Shaping a nanobody against a DUF305 domain-containing protein

A surface rich in methionine poses an awkward chemical problem. Its side chains are greasy and flexible, offering plenty to bury but little fixed shape to recognize. The site on this target, a DUF305 domain-containing protein from Terrabacter sp. Soil810, was such a surface: mostly helical, with aromatic rings and scattered polar groups among its methionines.

The target sequence was: MSMFDGLSLMSMEEMTQLVTATGASFDRMWMQMMIKHHERAVAVARTELSQGSNGEAKQLAQAIIDARTKEIATMRALLKSALK

The starting nanobody (VHH) sequence was: QVQLVESGGGPVEAGGSLRLSCAASGRTFSILWMAWFRQAPGKEREFLSVLRWSDGSTSIADSVKGRFTMSRDPAKITVYLQMNGLKPEDTAVYYCAAISESRSGSTGLPIPRRDWGQGTQVTVSS

Folding the sequences together gives this model.
């Protein structure tokens, strides 16, 4: 699942809130939504690692986990600093 | 970035209809949502509608529900605002916005980018 596809599954209410938000509120909402999407992608990829049989698909799944986990940590750190 | 060009505004009599268009160009592959806003003189910019680009689903603000509808032509990367039953209080500059995904050069994170068109004037006479 691409990042683009995951964000397209937001509720219409969430989309409306994000579209109408400004400044720090917009950035905060974006990062919170991106973290949730990334966590879901990691969970799907972990299932592929544990249950899949295709080595190339497992290699892709591990790459997704590594990249998304790093991005989650960065976004969480930015959210902490923005809340000072 | 995404460039947006609105068109279709102009004078119209009360009770009349207009269809606004907003054509997107540039990095359109990264567009997540497109939206319509309006701003009357001396007032804050008002949200009207949003369209999810992936499936074309829309949400319309309560203030114009039943009169305005949003749609798209995915081949032209264009959204529309169909405005019916126009009233003098609908007089405003109408803006198109696109929200797209970009990447931060410093962190590599996916970051949002909001781009606005220049607006198109709608003037409803009584």

Numbering runs sequentially along each chain and follows no antibody scheme. All structures and effects on binding were computed predictions, and none was measured.

Initially, the binder's L32 and W33 in CDR1 met a nonpolar patch including target L7, M15 and W30, while its framework residues F37 and F47 covered target V19. Its long CDR3 stretched from target F26 to target E71. Each candidate made one substitution in the incumbent, the best design so far.

With S57→L, the binder's predicted hold on the target was essentially unchanged. Serine at this CDR2 position only grazed target M12, whereas leucine rested against it. The added nonpolar contact brought no evident benefit, and the starting design remained the incumbent.

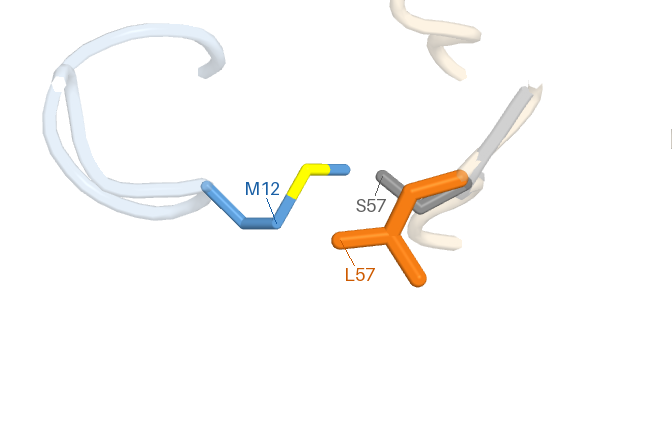
S57→L is shown beside target M12, with the old side chain gray, the new one orange and target residues blue. In every panel, a dashed line is a polar contact in that particular model; the text goes by what most predictions agree on, which may be fewer bonds.

With I111→V in CDR3, the modelled binder appeared to bind about as tightly as before. Both side chains merely brushed target W30, so removing a carbon probably sacrificed little buried surface.

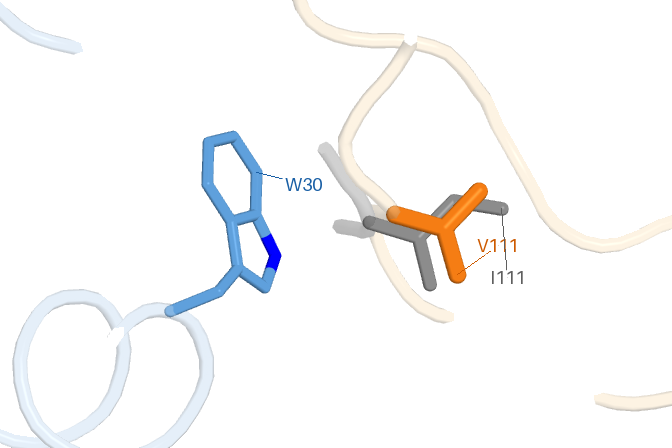
I111→V is shown beside target W30.

The S59→K candidate was expected to bind about as well as the incumbent. This CDR2 serine lay against target M12; lysine kept that contact, reached target T16 and formed a salt bridge with target E13. Pairing charges means partly stripping them of water, a cost that may have cancelled the attraction.

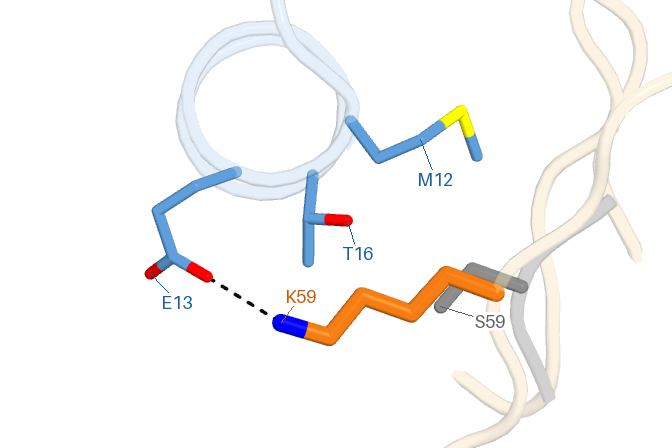
S59→K is shown with target M12, E13 and T16.

Computed binding strength for L32→F seemed level with the incumbent's. Leucine in this CDR1 position touched target F4, L7 and W30, while phenylalanine retained only F4. Contact between the aromatic rings may have made up for the narrower reach.

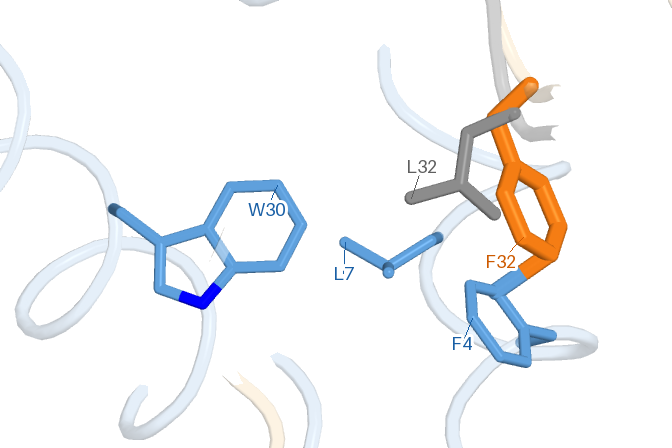
L32→F is shown with target F4, L7 and W30.

As I read the prediction, R114→G was a loss for binding. The CDR3 arginine had leaned on target F26 and hydrogen-bonded to the backbone of target V19 and A21. Glycine has no side chain for either job and makes a loop more flexible. This candidate could not be placed reliably on the target, however, so those explanations remained inferences. Arginine stayed.

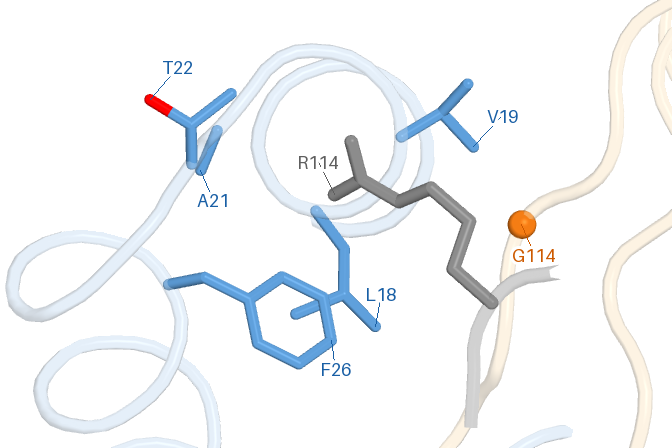
R114→G is shown with target L18, V19, A21, T22 and F26.

According to the prediction, the L32→P candidate bound better than the incumbent, and it took over that role. Proline kept leucine's contact with target L7 but gave up F4 and W30, and the binder shifted on the target. Binder W33 left target L18 and W30, settled against target L7 and M12, and hydrogen-bonded to the L7 backbone. Binder F37 also parted from target V19. Proline restricts backbone rotation, so the gain plausibly came from reseating CDR1 and its tryptophan.

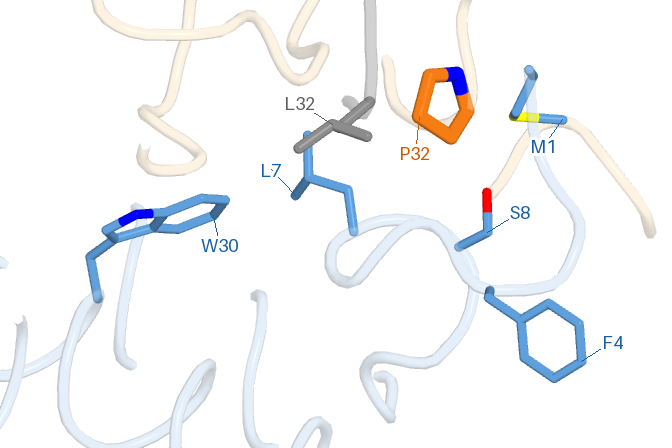
L32→P is shown with target M1, F4, L7, S8 and W30.

With P110→D, made in the new incumbent, the predicted hold stayed about the same. The CDR3 proline had contacted target M34 and hydrogen-bonded through its backbone to target W30; aspartate only skimmed target S2 and W30. The salt bridge from binder R103 to target E71 disappeared, as did some packing by binder W33 and V50, while binder R114 gained a hydrogen bond to the target A21 backbone. The contacts did not explain why these losses cost so little.

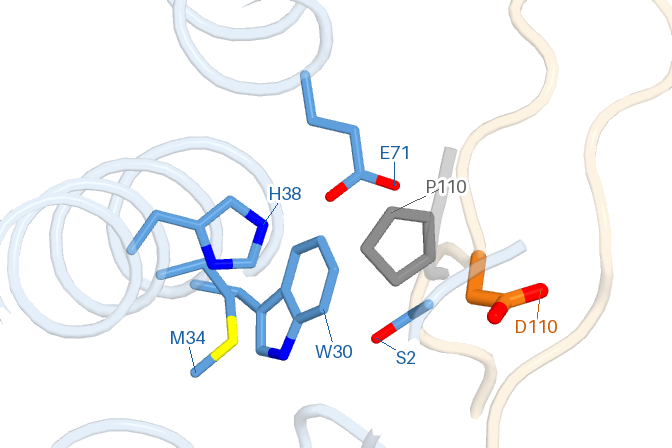
P110→D is shown with target S2, W30, M34, H38 and E71.

With S102→T, the binder appeared in the prediction to bind about as tightly. Neither residue at this CDR3 position made lasting contact with the target, presumably leaving the extra methyl group nothing to contribute.

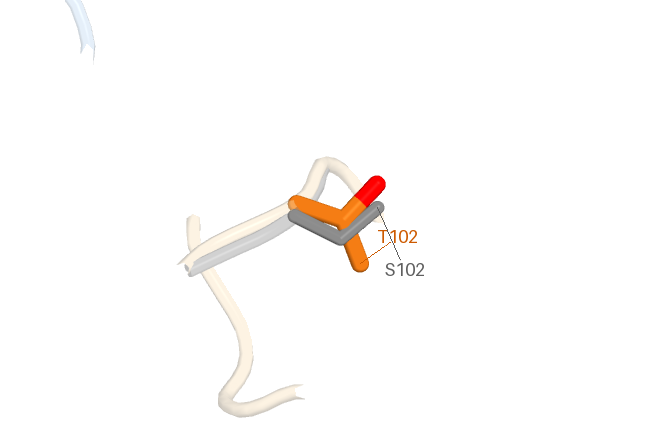
S102→T is shown with no target residue near enough to draw.

The G105→Y candidate was expected to match the incumbent. Like glycine, tyrosine at this CDR3 position found no consistent partner on the target, despite its large ring. Elsewhere, binder V50 lost contact with target M15 without apparent penalty.

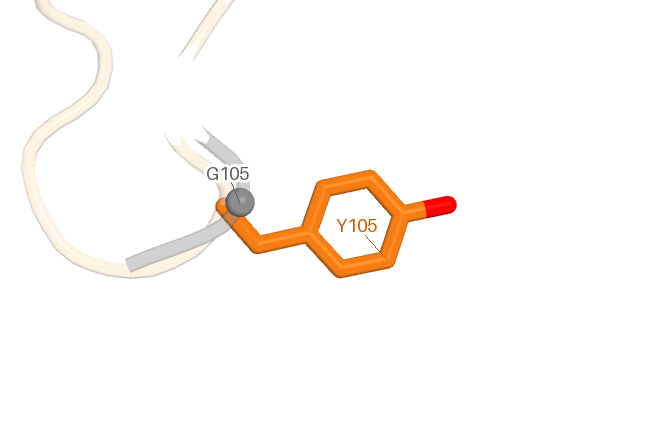
G105→Y is shown with no target residue within drawing range.

Predicted binding strength for V50→I seemed on a par with the incumbent's. The longer CDR2 side chain kept valine's contact with target M15 and extended to target V19. Meanwhile, target T16 gained contact with binder F47 but lost its hydrogen bond to binder S59, perhaps an even trade.

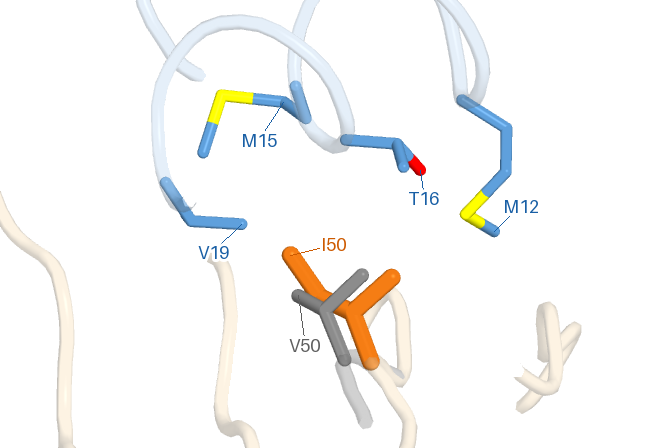
V50→I is shown with target M12, M15, T16 and V19.

To my eye, P110→Y was a non-event for predicted binding. Tyrosine exchanged proline's interactions with target W30 and M34 for glancing contact with target M3 and W30. Binder T107 now met target T74, but binder V50 left target M15 and the bridge from binder R103 to target E71 broke again. Two very different replacements had now suggested that both this proline and that bridge were dispensable.

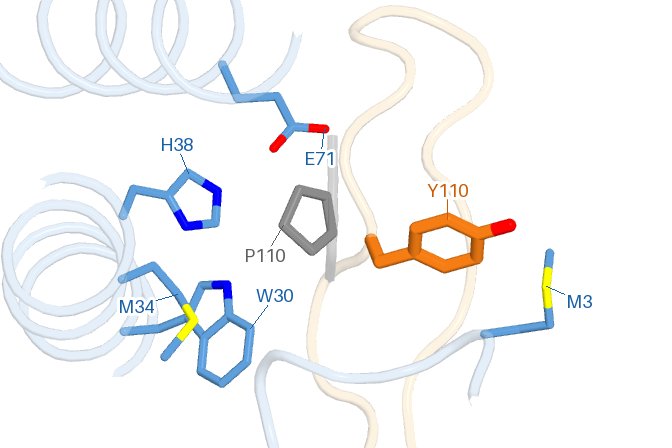
P110→Y is shown with target M3, W30, M34, H38 and E71.

According to the prediction, the S100→R candidate bound much like the incumbent. For all its length and charge, arginine at this CDR3 position only brushed target L7, as serine had. Binder V50 again lost contact with target M15.

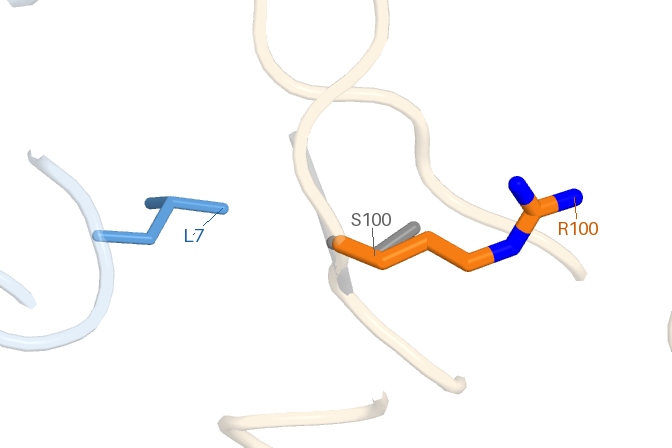
S100→R is shown beside target L7.

With R114→F, the binder's predicted hold tightened greatly. In the incumbent, arginine lay against target F26 but no longer made its original hydrogen bonds. Phenylalanine met the same partner, and probably suited it better by offering a rigid, nonpolar ring with no charge to remove from water. Binder P32 gained target S8, although binder F47 lost target T20, binder I99 lost target M15, and binder R52 lost its hydrogen bond to the target M10 backbone. This candidate, carrying P32 and F114, became the incumbent.

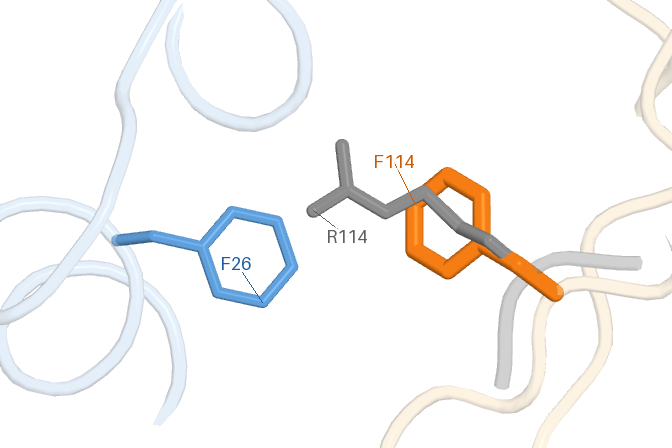
R114→F is shown beside target F26.

With E101→K, the modelled binder appeared to bind less tightly. The CDR3 glutamate had sat near the like charge of target D5, and lysine turned that pairing into a salt bridge. But glutamate had also hydrogen-bonded to the backbone of target G6 and L7 and rested against target W30. Lysine still touched L7 but lost those bonds and the W30 contact, and binder P32 left target S8. A carboxylate can accept hydrogen bonds from backbone amides, which lysine's charged tip cannot, and this likely mattered more than matching charges. Glutamate stayed.

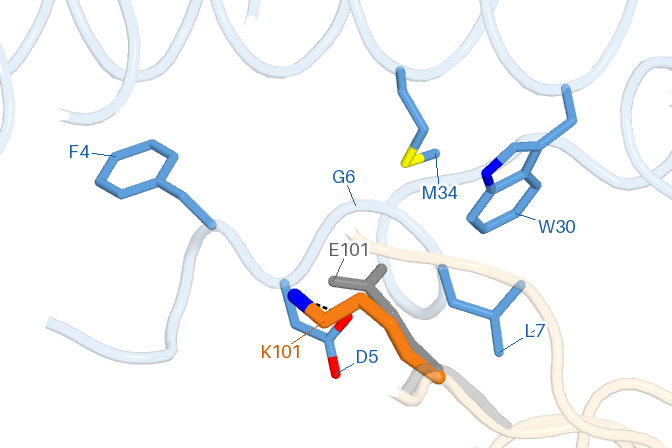
E101→K is shown with target F4, D5, G6, L7, W30 and M34.

The S57→V candidate was expected to bind about as well as the incumbent. Valine made fuller contact with target M12 than serine did, echoing the earlier leucine. Extra nonpolar surface here again seemed to earn nothing.

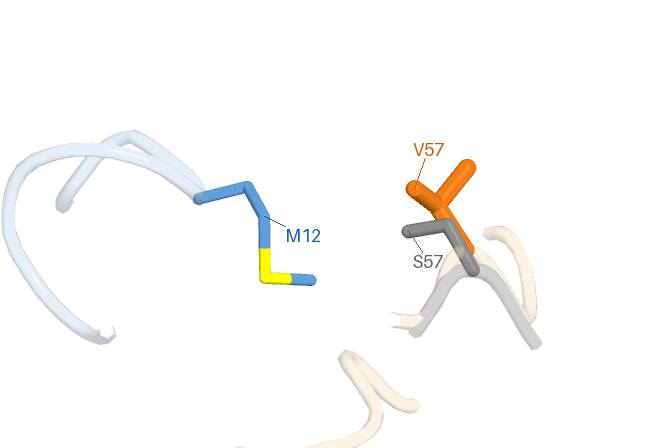
S57→V is shown beside target M12.

Computed binding strength for F114→Y seemed lower than the incumbent's. Where phenylalanine had sat against target F26, tyrosine only grazed target F26 and V19, although binder F47 regained target T20. The added hydroxyl may have needed room or water, drawing the ring away from its partner. Phenylalanine was retained.

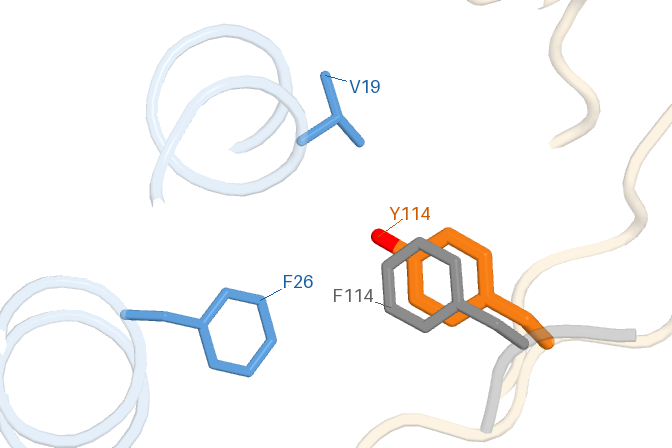
F114→Y is shown with target V19 and F26.

As I saw it, P112→L was a predicted loss for binding. This CDR3 proline nestled against target F26 and W30, and leucine kept both while reaching target L7 and L18. Binder F47 and I99 regained target T20 and M15, respectively, but binder E101 lost target W30 and binder P32 lost target S8. The larger side chain may have crowded its neighbours out of position, so that touching more of the target gave a poorer fit.

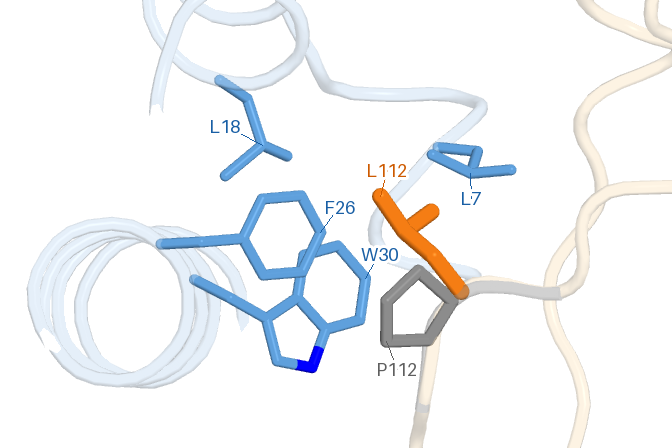
P112→L is shown with target L7, L18, F26 and W30.

According to the prediction, the S59→Q candidate bound much as the incumbent did. Glutamine preserved serine's contacts with target M12 and T16 but dropped the hydrogen bond to T16, while binder I99 picked up target M15. That bond was apparently either minor or readily offset.

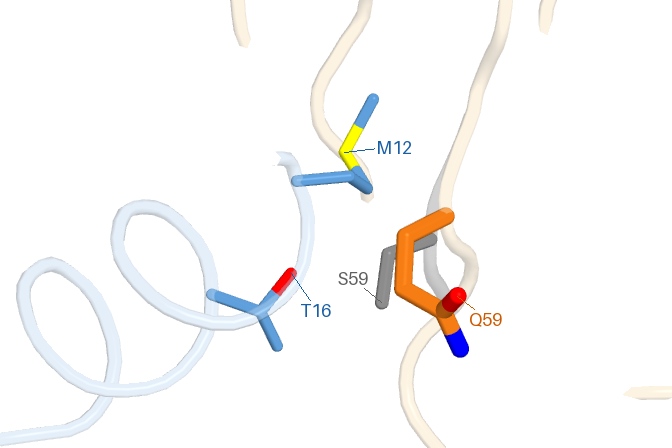
S59→Q is shown with target M12 and T16.

With P112→V, the predicted hold was essentially unchanged, and the incumbent stood. Valine met target F26 and W30 as proline had, though binder P32 lost target L7. Set beside the leucine result, this suggested that compact size mattered more here than proline's ring.

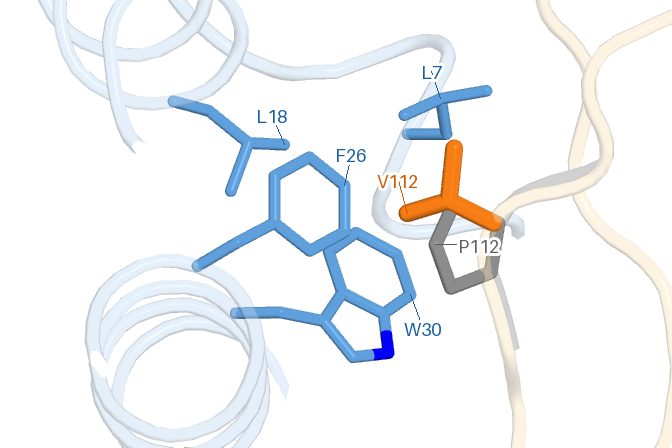
P112→V is shown with target L7, L18, F26 and W30.

The best design overall carried only L32→P and R114→F. It was predicted to bind far better than the starting nanobody, with moderate confidence in the modelled interface.

Its sequence was: QVQLVESGGGPVEAGGSLRLSCAASGRTFSIPWMAWFRQAPGKEREFLSVLRWSDGSTSIADSVKGRFTMSRDPAKITVYLQMNGLKPEDTAVYYCAAISESRSGSTGLPIPRFDWGQGTQVTVSS

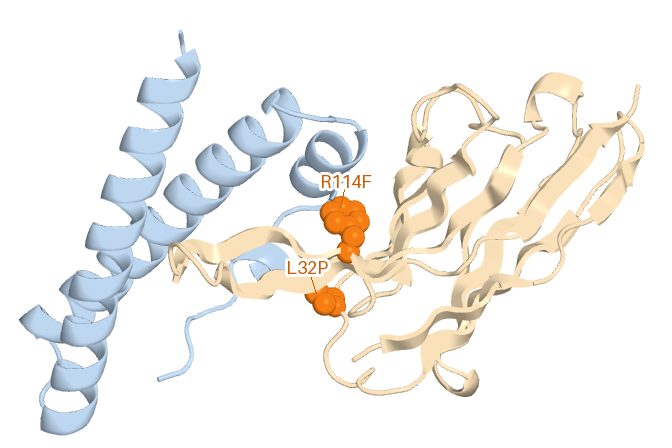
The final complex is shown with the target pale blue, the binder pale orange and the side chains from L32→P and R114→F as orange spheres.

The predictions favored a closely fitted nonpolar surface around target F26 and W30. At binder position 114, phenylalanine did better than arginine or tyrosine, and glycine did worse than arginine. Position 112 suited a compact proline or valine. Along the target segment around G6 and L7, the predictions favored proline at binder position 32 and glutamate at 101, with binder E101 and W33 hydrogen-bonding to the target backbone. Binder W33, F47 and L109 supplied further nonpolar contact, but were never varied, so their preferences remained unknown.

The substitutions tried at binder positions 50, 57, 59, 100, 102, 105, 110 and 111 made little predicted difference, even when they added packing or a salt bridge. The changes to avoid, by these predictions, were removing the side chain or adding a ring hydroxyl at 114, extending 112 to leucine, and giving up the hydrogen bonds from 101 to the target backbone in exchange for a charge pair.